# Side-chain swaps in a minibinder for a UspA domain-containing protein

The starting design is a 73-residue minibinder that lays its fourth strand alongside a strand of its target, a UspA domain-containing protein from Olavius sp. associated proteobacterium Delta 1.

Target sequence: MFNRILVALKFGPASLHALKKALELARVSDADLHIFHAQDYTFQETDENDPEFVEIKKKTEIYYADEIEPLLGSLANVTFKSQPADPALHICKLAHMLPADLIVLGCHQLAEKISMGRLDYVGVTILEKAPCPVMLVPFNDR

Starting binder sequence: MKLADIIIEILKKEKKEFDKKKKEIIKVGEVVAEFFGERLHFFLPGYIFSVNLKNEEQIERFKENIKPFLESQ

The predicted pose of the binder on its target:
């Protein structure tokens, strides 16, 4: 069974769908679930009291409360972390450090195609550097 | 008939030939798989598992971890 699952999260329906699948797996596996959201990396080294950065952190907290926290239920071992970072590099760094048994990410399914869909540059970079297996979750807007 | 045994057999066989020619899509029993660079993607209903074929430790850990999950489905 997978023991430590790392989810790369973007704000949006495709990534939430992937999170839901990761939660199903974590419950079946009795796994630790780690959720990482990369904020715009240009806020690295930004003062924590900077008004624009404060607003981004506030929007992140609202999104977590509205969209993520309700999905978690009573799962005991869930962490959520959000910070300025390059998403692909930081996900792979976390996967090495935990260590992660599985990385989970979403992808958009191309209309009318039964395939893995298309990965953006971040997803392709994660696949190239991942130290562990990756679970891709195709999202169809239906 | 364990789906995992079939996948394991294909992984062992295909590792010797991956660097020569990369095939786009193969079928392993009822499982569809696709080569993506040095990775092999396994298509399941609703998700895809991706494993690096050049990393034997990753392959072995995947085999150990996925088997109980598949049996719980």
């Amino acid at each position: 069974m997978f023991n430590r699952i790392l989810v790369a999260l973007k704000f949006g329906p495709a990534s939430l769908h992937a999170l839901k699948k990761a939660l199903e797996l974590a419950r079946v596996s009795d796994a630790d679930l780690h959720i990482f959201h990369a904020q715009d990396y240009t806020f690295q080294e930004t003062d924590e009291n900077d008004p624009e950065f404060v607003e981004i952190k506030k929007k992140t907290e609202i999104y977590y409360a509205d969209e993520i926290e309700p999905l978690l239920g009573s799962l005991a071992n869930v962490t959520f972390k959000s910070q300025p970072a390059d998403p692909a590099l930081h996900i792979c760094k976390l996967a090495h450090m935990l260590p992660a048994d599985l990385i989970v990410l979403g992808c958009h399914q191309l209309a009318e195609k039964i395939s893995m869909g298309r990965l953006d540059y971040v997803g392709v970079t994660i696949l190239e550097k991942a130290p562990c297996p990756v679970m891709l979750v195709p999202f169809n807007d239906r | 008939m364990k789906l995992a045994d079939i996948i394991i057999e294909i992984l062992k066989k295909e590792k010797k030939e991956f660097d020569k020619k990369k095939k786009e899509i193969i079928k392993v029993g009822e499982v569809v798989a696709e080569f993506f660079g040095e990775r092999l993607h396994f298509f399941l209903p609703g998700y895809i598992f991706s494993v690096n074929l050049k990393n034997e430790e990753q392959i072995e850990r995947f085999k150990e971890n996925i088997k109980p999950f598949l049996e719980s489905q």

Residues belong to the binder unless marked as the target's. Ile48 and Ser50 form backbone hydrogen bonds with target Leu136 and Val134. The second and third strands meet the region around target Met116 and Leu127, while the second helix reaches from target Pro133 to target Met1, Phe2 and Leu25.

All structures and binding effects here come from computation, not experiment. Each design is compared with its parent, the best design so far.

## Arg61 to Val

Is this swap affinity-enhancing, affinity-reducing or neutral? It is predicted to enhance affinity. On the second helix, Arg61 forms a salt bridge with target Asp101, whereas valine rests against both target Asp101 and Pro133. Compact packing may be worth more here than a flexible charge pair. This design becomes the parent.

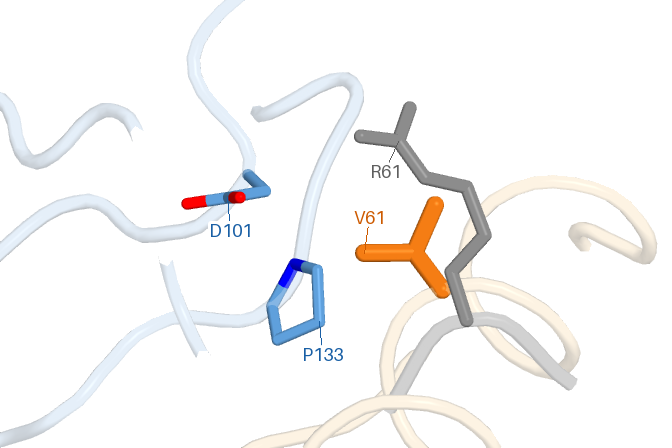
Arg61 to Val beside target Asp101 and Pro133, with the old side chain gray, the new one orange and target residues blue. Each close-up shows one of several predicted models, with close polar atoms joined by dashes; the description keeps to bonds found in a majority of the models.

## Ile48 to Arg and Gln58 to Tyr

Does this pair help, hurt or make no difference? It hurts predicted binding badly. In the parent, Ile48 lies against target Met116, Leu136 and Pro138, and Gln58 hydrogen-bonds to the backbone of target Ala130. The new design cannot be placed reliably, so its contacts offer no explanation.

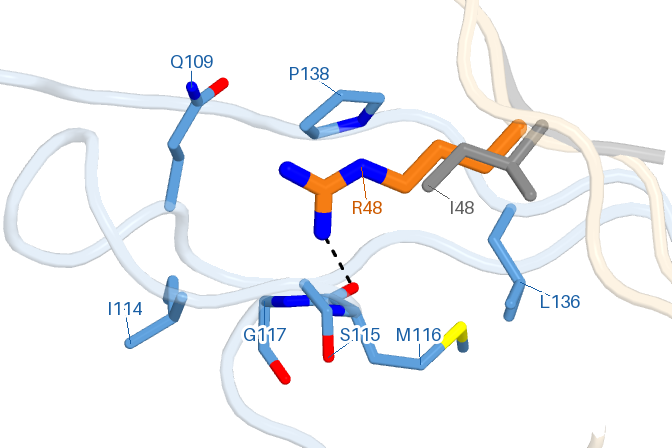
Ile48 to Arg, with target residues including Met116, Leu136 and Pro138.

## Ser50 to Val and Asn65 to Leu

Do these swaps give the target a stronger partner? No, a much weaker one is predicted. Val50 keeps the strand pairing and reaches target Leu127 and Leu136, but Leu65 loses asparagine's hydrogen bonds to the backbone of target Met1 and Phe2. The binder also shifts. Losing that polar anchor is a plausible cause, though neither swap is tested alone.

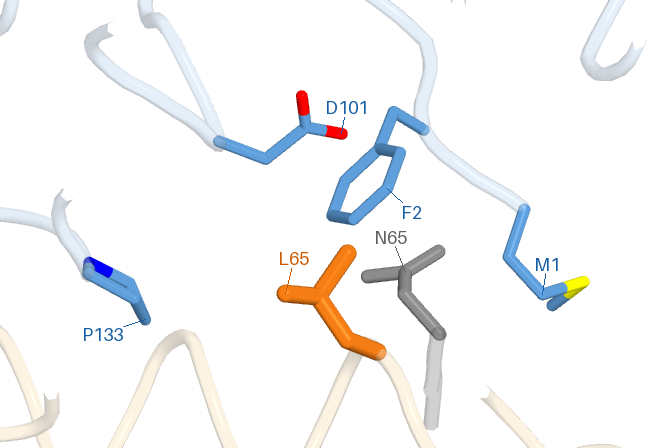
Asn65 to Leu near target Met1, Phe2, Asp101 and Pro133.

## Phe49 to His and Phe62 to Tyr

Does this pair make the association less stable? No, modelled stability is about the same, and the parent stays. His49 keeps target Met135 but gives up target Phe2 and Leu102. Tyr62 holds target Pro133 and adds target Phe2, perhaps compensating.

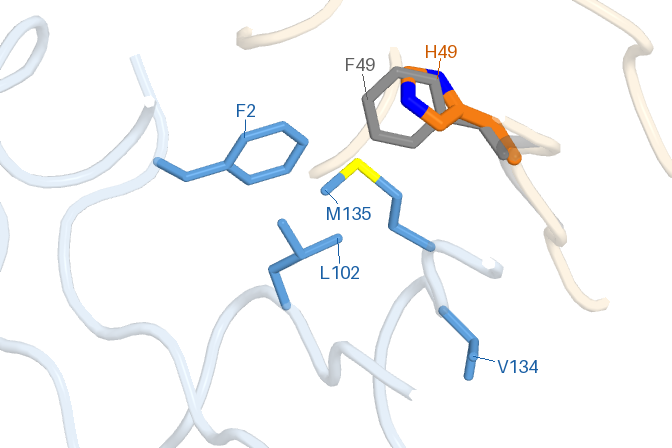
Phe49 to His among target Phe2, Leu102, Val134 and Met135.

## Glu34 to Gln and Phe62 to Arg

What do these swaps do to affinity? They sharply reduce it in the prediction. Glu34 only grazes target Ile114 and Ser115, while Phe62 sits on target Pro133. Neither replacement keeps a steady contact, and the binder moves. Trading a packed ring for a charge seems the likelier cause.

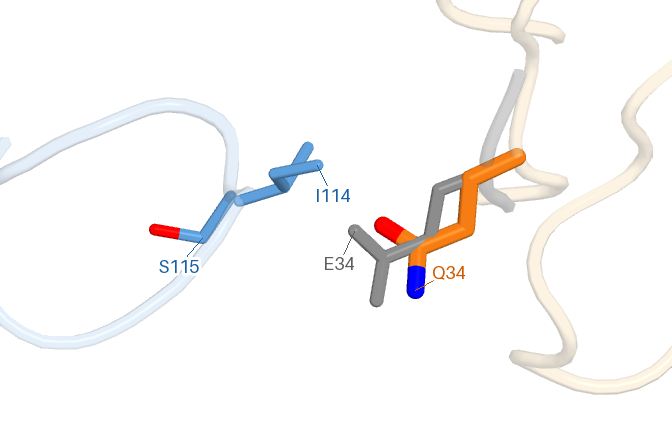
Glu34 to Gln beside target Ile114 and Ser115.

## Asn65 to Trp

Does this variant count as enhancing, reducing or neutral? It strongly reduces computed affinity. Tryptophan still touches target Met1 and Phe2 and reaches target Leu25, but both hydrogen bonds to the target backbone disappear, and Phe62 leaves target Pro133. As with leucine, hydrophobic bulk seems a poor substitute for asparagine's amide.

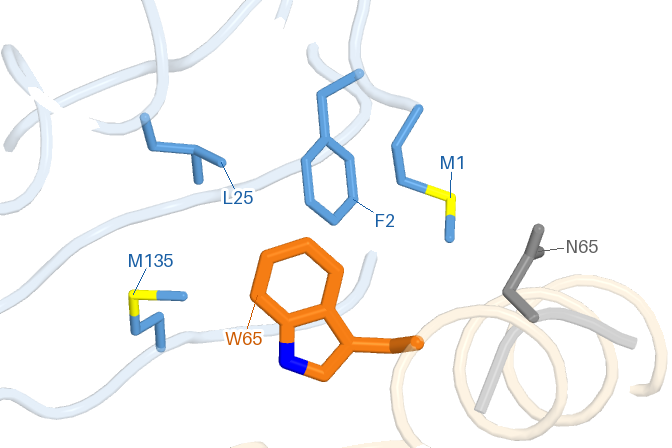
Asn65 to Trp near target Met1, Phe2, Leu25 and Met135, with the old binder laid onto the new pose.

## Ser50 to Met and Gln58 to Met

Are two methionines helpful, harmful or neutral? Neutral for predicted binding, so neither is kept. Met50 adds target Leu119, Leu127 and Leu136. Met58 gains target Leu127 but loses the hydrogen bond to target Ala130. With neighboring hydrogen bonds also rearranging, gains and losses may cancel.

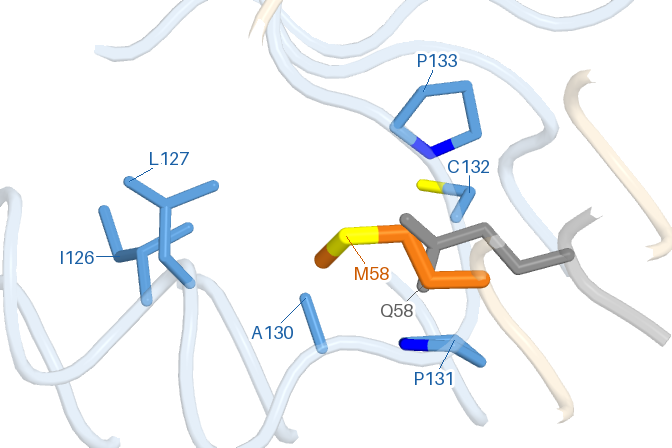
Gln58 to Met, with target residues including Leu127, Ala130, Cys132 and Pro133.

## Phe49 to Ile

Is this design a stronger partner than its parent? No, it is modelled as equivalent, and the parent stays. Isoleucine retains target Phe2 but loses target Leu102 and Met135. The binder shifts, bringing Tyr47 onto target Val137 and Val51 onto target Pro133, which may offset the missing ring.

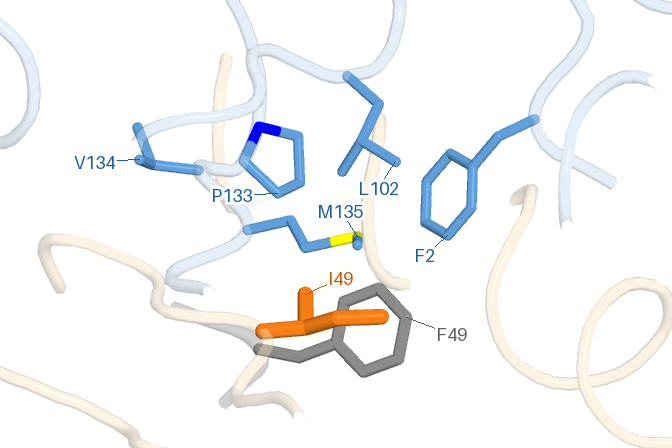
Phe49 to Ile, with target residues including Phe2, Leu102 and Met135.

## Val32 to Thr and Ser50 to Ala

Do these swaps destabilize the complex? No, it is predicted to become more stable. Thr32 lacks valine's steady contact with target Ile114, while Ala50 keeps the backbone bond to target Val134. Asn52 and Asn55 gain hydrogen bonds to the target backbone around Glu128, as Arg39 loses its own to target Leu127. That rearrangement may explain the gain, which belongs to the pair. Both swaps join Val61 in the new parent.

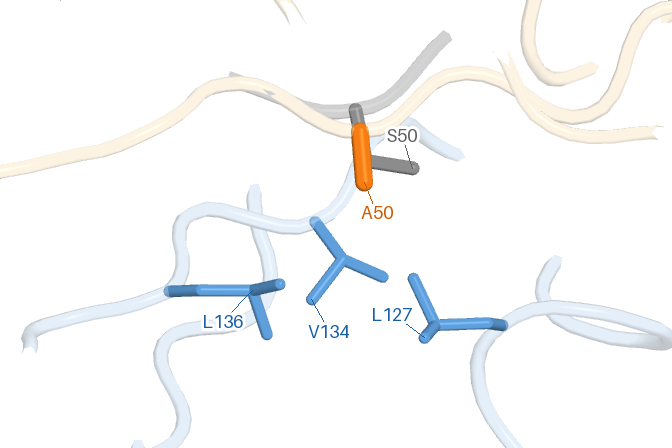
Ser50 to Ala beside target Leu127, Val134 and Leu136.

## Ile48 to Phe and Pro68 to Trp

How does affinity respond to this pair? Computed affinity falls. Phe48 keeps its backbone bond but trades packing against target Met116 for target Gly117, Leu136 and Pro138. Trp68, like proline, touches only target Met1, which Ser72 now leaves. These contacts do not clearly explain the decline.

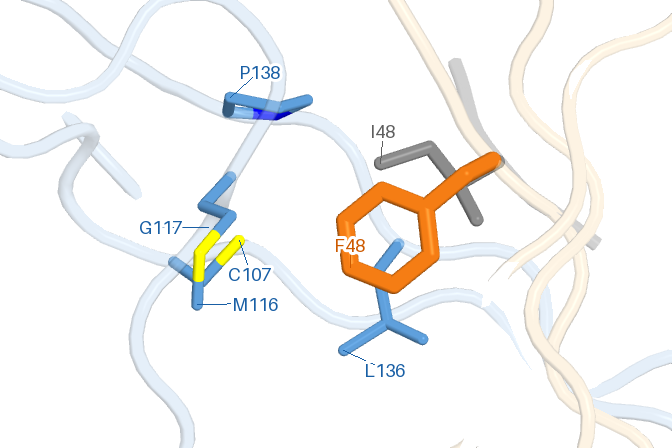
Ile48 to Phe, with target residues including Met116, Gly117, Leu136 and Pro138.

## Arg39 to Asn and His41 to Tyr

Should this third-strand pair be classed as enhancing, reducing or neutral? Enhancing, by predicted affinity. Asn39 stays against target Leu127. Where histidine only brushes target Met116 and Leu136, Tyr41 settles against both, and Ile48 regains target Pro138. The larger ring plausibly fills this hydrophobic patch better, although its effect is not isolated. Both swaps pass into the new parent.

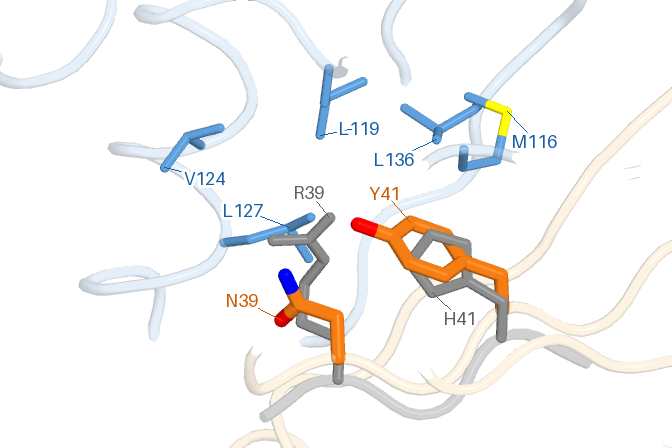
His41 to Tyr and Arg39 to Asn, with target residues including Met116, Leu127 and Leu136.

## Ile66 to Ser

Does serine here help, hurt or do neither? It greatly hurts modelled binding. Both side chains only skim target Phe2, so direct contact explains little. Isoleucine may instead brace the second helix within the binder, which would fit the distant losses, including Tyr47 leaving target Lys21.

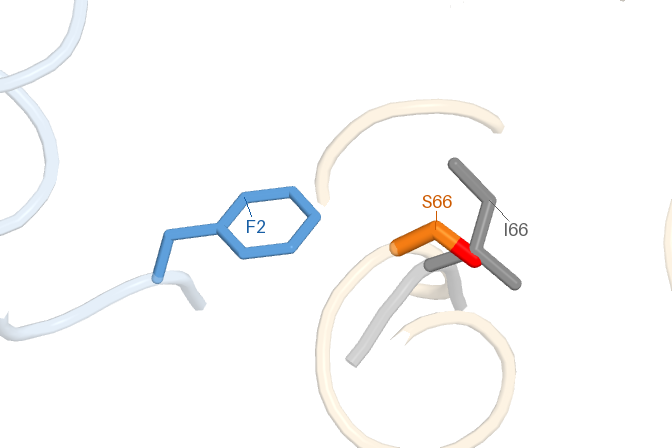
Ile66 to Ser near target Phe2.

## Phe69 to Pro and Gln73 to Tyr

Does the target gain a stronger partner from this pair? No, it is expected to get a far weaker one. Phe69 covers target Phe2 and Leu25, whereas proline meets only target Met1 and may distort the helix. Asn65 also loses a hydrogen bond to target Met1. Position 73 hardly reaches the target either way, making proline the likelier cause.

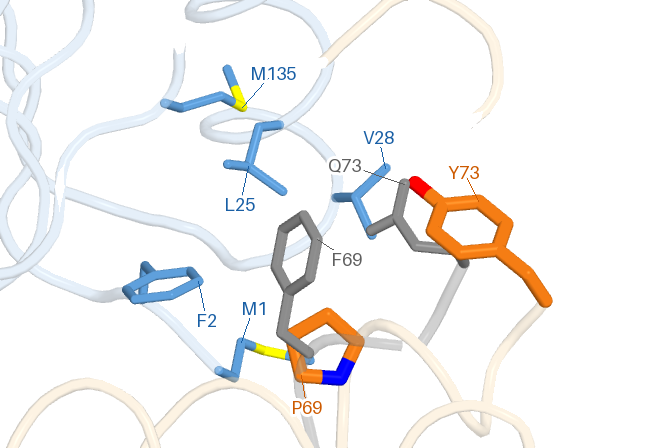
Phe69 to Pro and Gln73 to Tyr, with target residues including Met1, Phe2, Leu25 and Val28.

## Lys23 to Leu and Asn39 to Met

Is the association less stable with these swaps? Yes, far less stable in the prediction. Leu23, on the first strand, loses lysine's glancing contact with target Ser115, while Met39 touches target Leu127 as asparagine does. Such small changes leave the large drop unexplained.

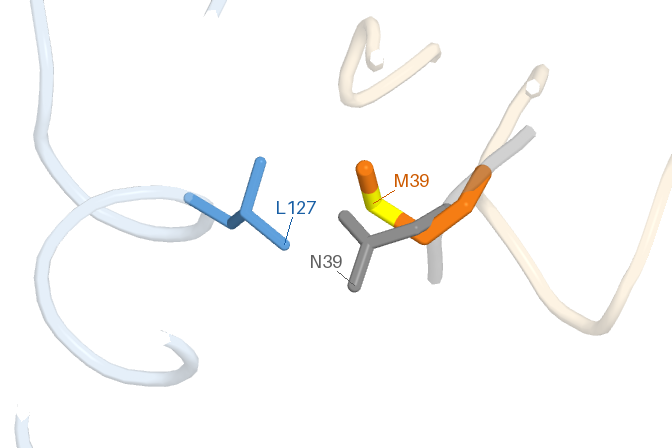
Asn39 to Met beside target Leu127.

## Ile48 to Arg and Phe69 to Lys

What do two added positive charges do to affinity? They lower predicted affinity steeply. Arg48 retains isoleucine's contacts but brings charge to nonpolar target Met116 and Pro138. Lys69 abandons target Phe2 and Leu25 and merely grazes target Asn3. Either swap could be costly, since both remove hydrophobic side chains from hydrophobic surfaces.

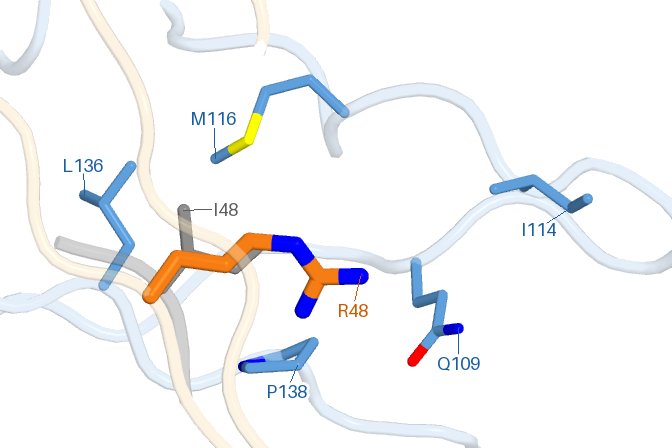
Ile48 to Arg among target Gln109, Ile114, Met116, Leu136 and Pro138.

## Glu34 to Trp and Phe62 to Ile

Is this combination affinity-enhancing, affinity-reducing or neutral? It is computed to reduce affinity. In this parent, Glu34 hydrogen-bonds to target Ser115 and Met116, and tryptophan exchanges those bonds for packing against target Ile114 and Met116. Ile62 still meets target Pro133. The lost bonds, the lost ring at 62 or both may be responsible.

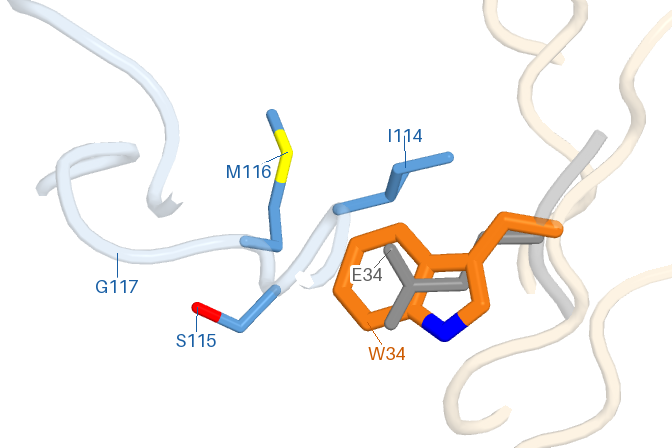
Glu34 to Trp beside target Ile114, Ser115, Met116 and Gly117.

## Phe62 to Ser

Does this swap rate as helpful, harmful or neutral? Very harmful to predicted binding. Serine loses the contact with target Pro133, and the binder shifts. Together with the tyrosine, arginine and isoleucine designs, this single swap suggests that position 62 needs a large hydrophobic side chain, probably aromatic.

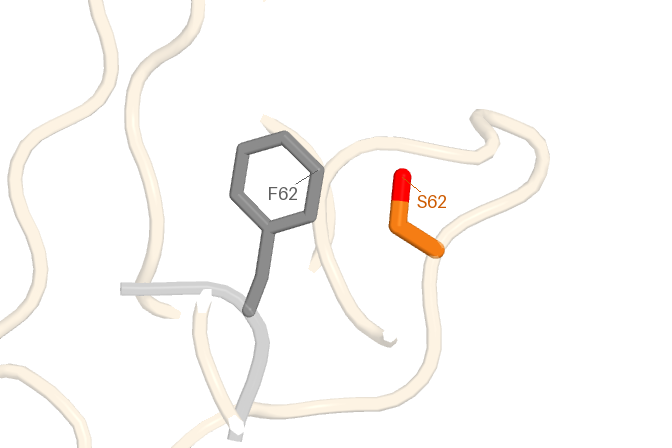
Phe62 to Ser, with the old binder laid onto the new pose and no target residue close enough to draw.

## Gln58 to Glu

Does glutamate make the binder a stronger partner? No, the modelled partner is much weaker. Gln58 hydrogen-bonds to the backbone of target Leu127 and Ala130. Glu58 lies against target Cys132 and Pro133 but makes neither bond. The likely reason is that an amide can donate hydrogen bonds to backbone carbonyls, while a similarly sized carboxylate cannot.

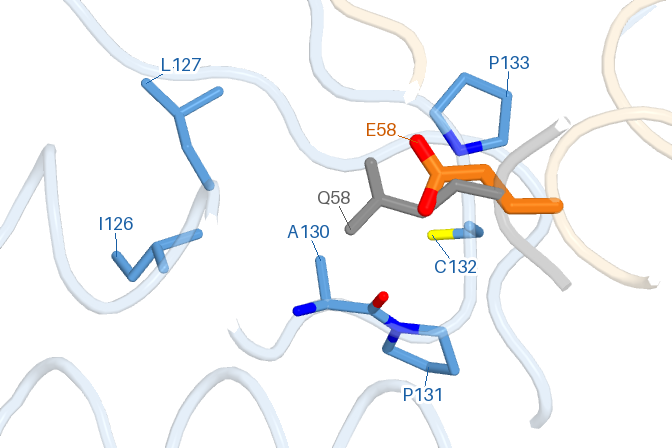
Gln58 to Glu, with target residues including Leu127, Ala130, Cys132 and Pro133.

## The resulting design and what the target favors

The best design carries Val32 to Thr, Arg39 to Asn, His41 to Tyr, Ser50 to Ala and Arg61 to Val. Its predicted binding is far better than the starting design's, and its interface is modelled with confidence.

Final binder sequence: MKLADIIIEILKKEKKEFDKKKKEIIKVGEVTAEFFGENLYFFLPGYIFAVNLKNEEQIEVFKENIKPFLESQ

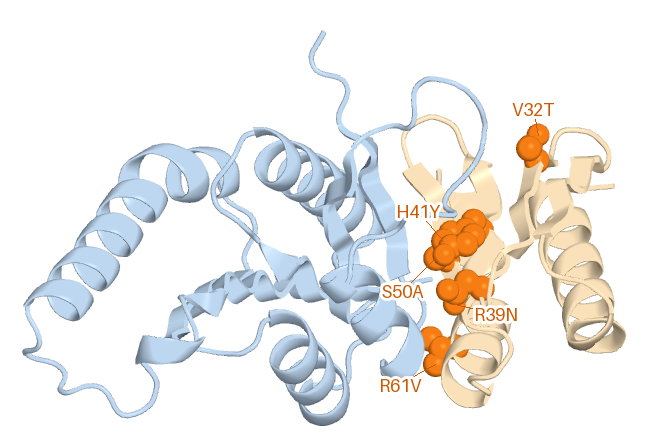
The whole final complex, with the target pale blue, the binder pale orange and side chains that differ from the start as orange spheres.

The predictions favor a strand paired with target Leu136 and Val134 through positions 48 and 50, with isoleucine at 48 and a small side chain sufficing at 50. Hydrophobic packing surrounds it: Tyr41 against target Met116 and Leu136, compact Val61 and aromatic Phe62 against target Pro133, and Phe69 against target Phe2 and Leu25. Position 49 is more tolerant, while Ile66 appears important despite scarcely reaching the target.

They also favor polar side chains where the target offers its backbone: Glu34 at target Ser115 and Met116, Gln58 at target Leu127 and Ala130, and Asn65 at target Met1. Single swaps argue against serine at 62 or 66, glutamate at 58 and tryptophan at 65. Paired swaps caution, less directly, against positive charge at 48, 62 or 69, proline at 69, and trading the hydrogen bonds at 34 or 65 for hydrophobic bulk.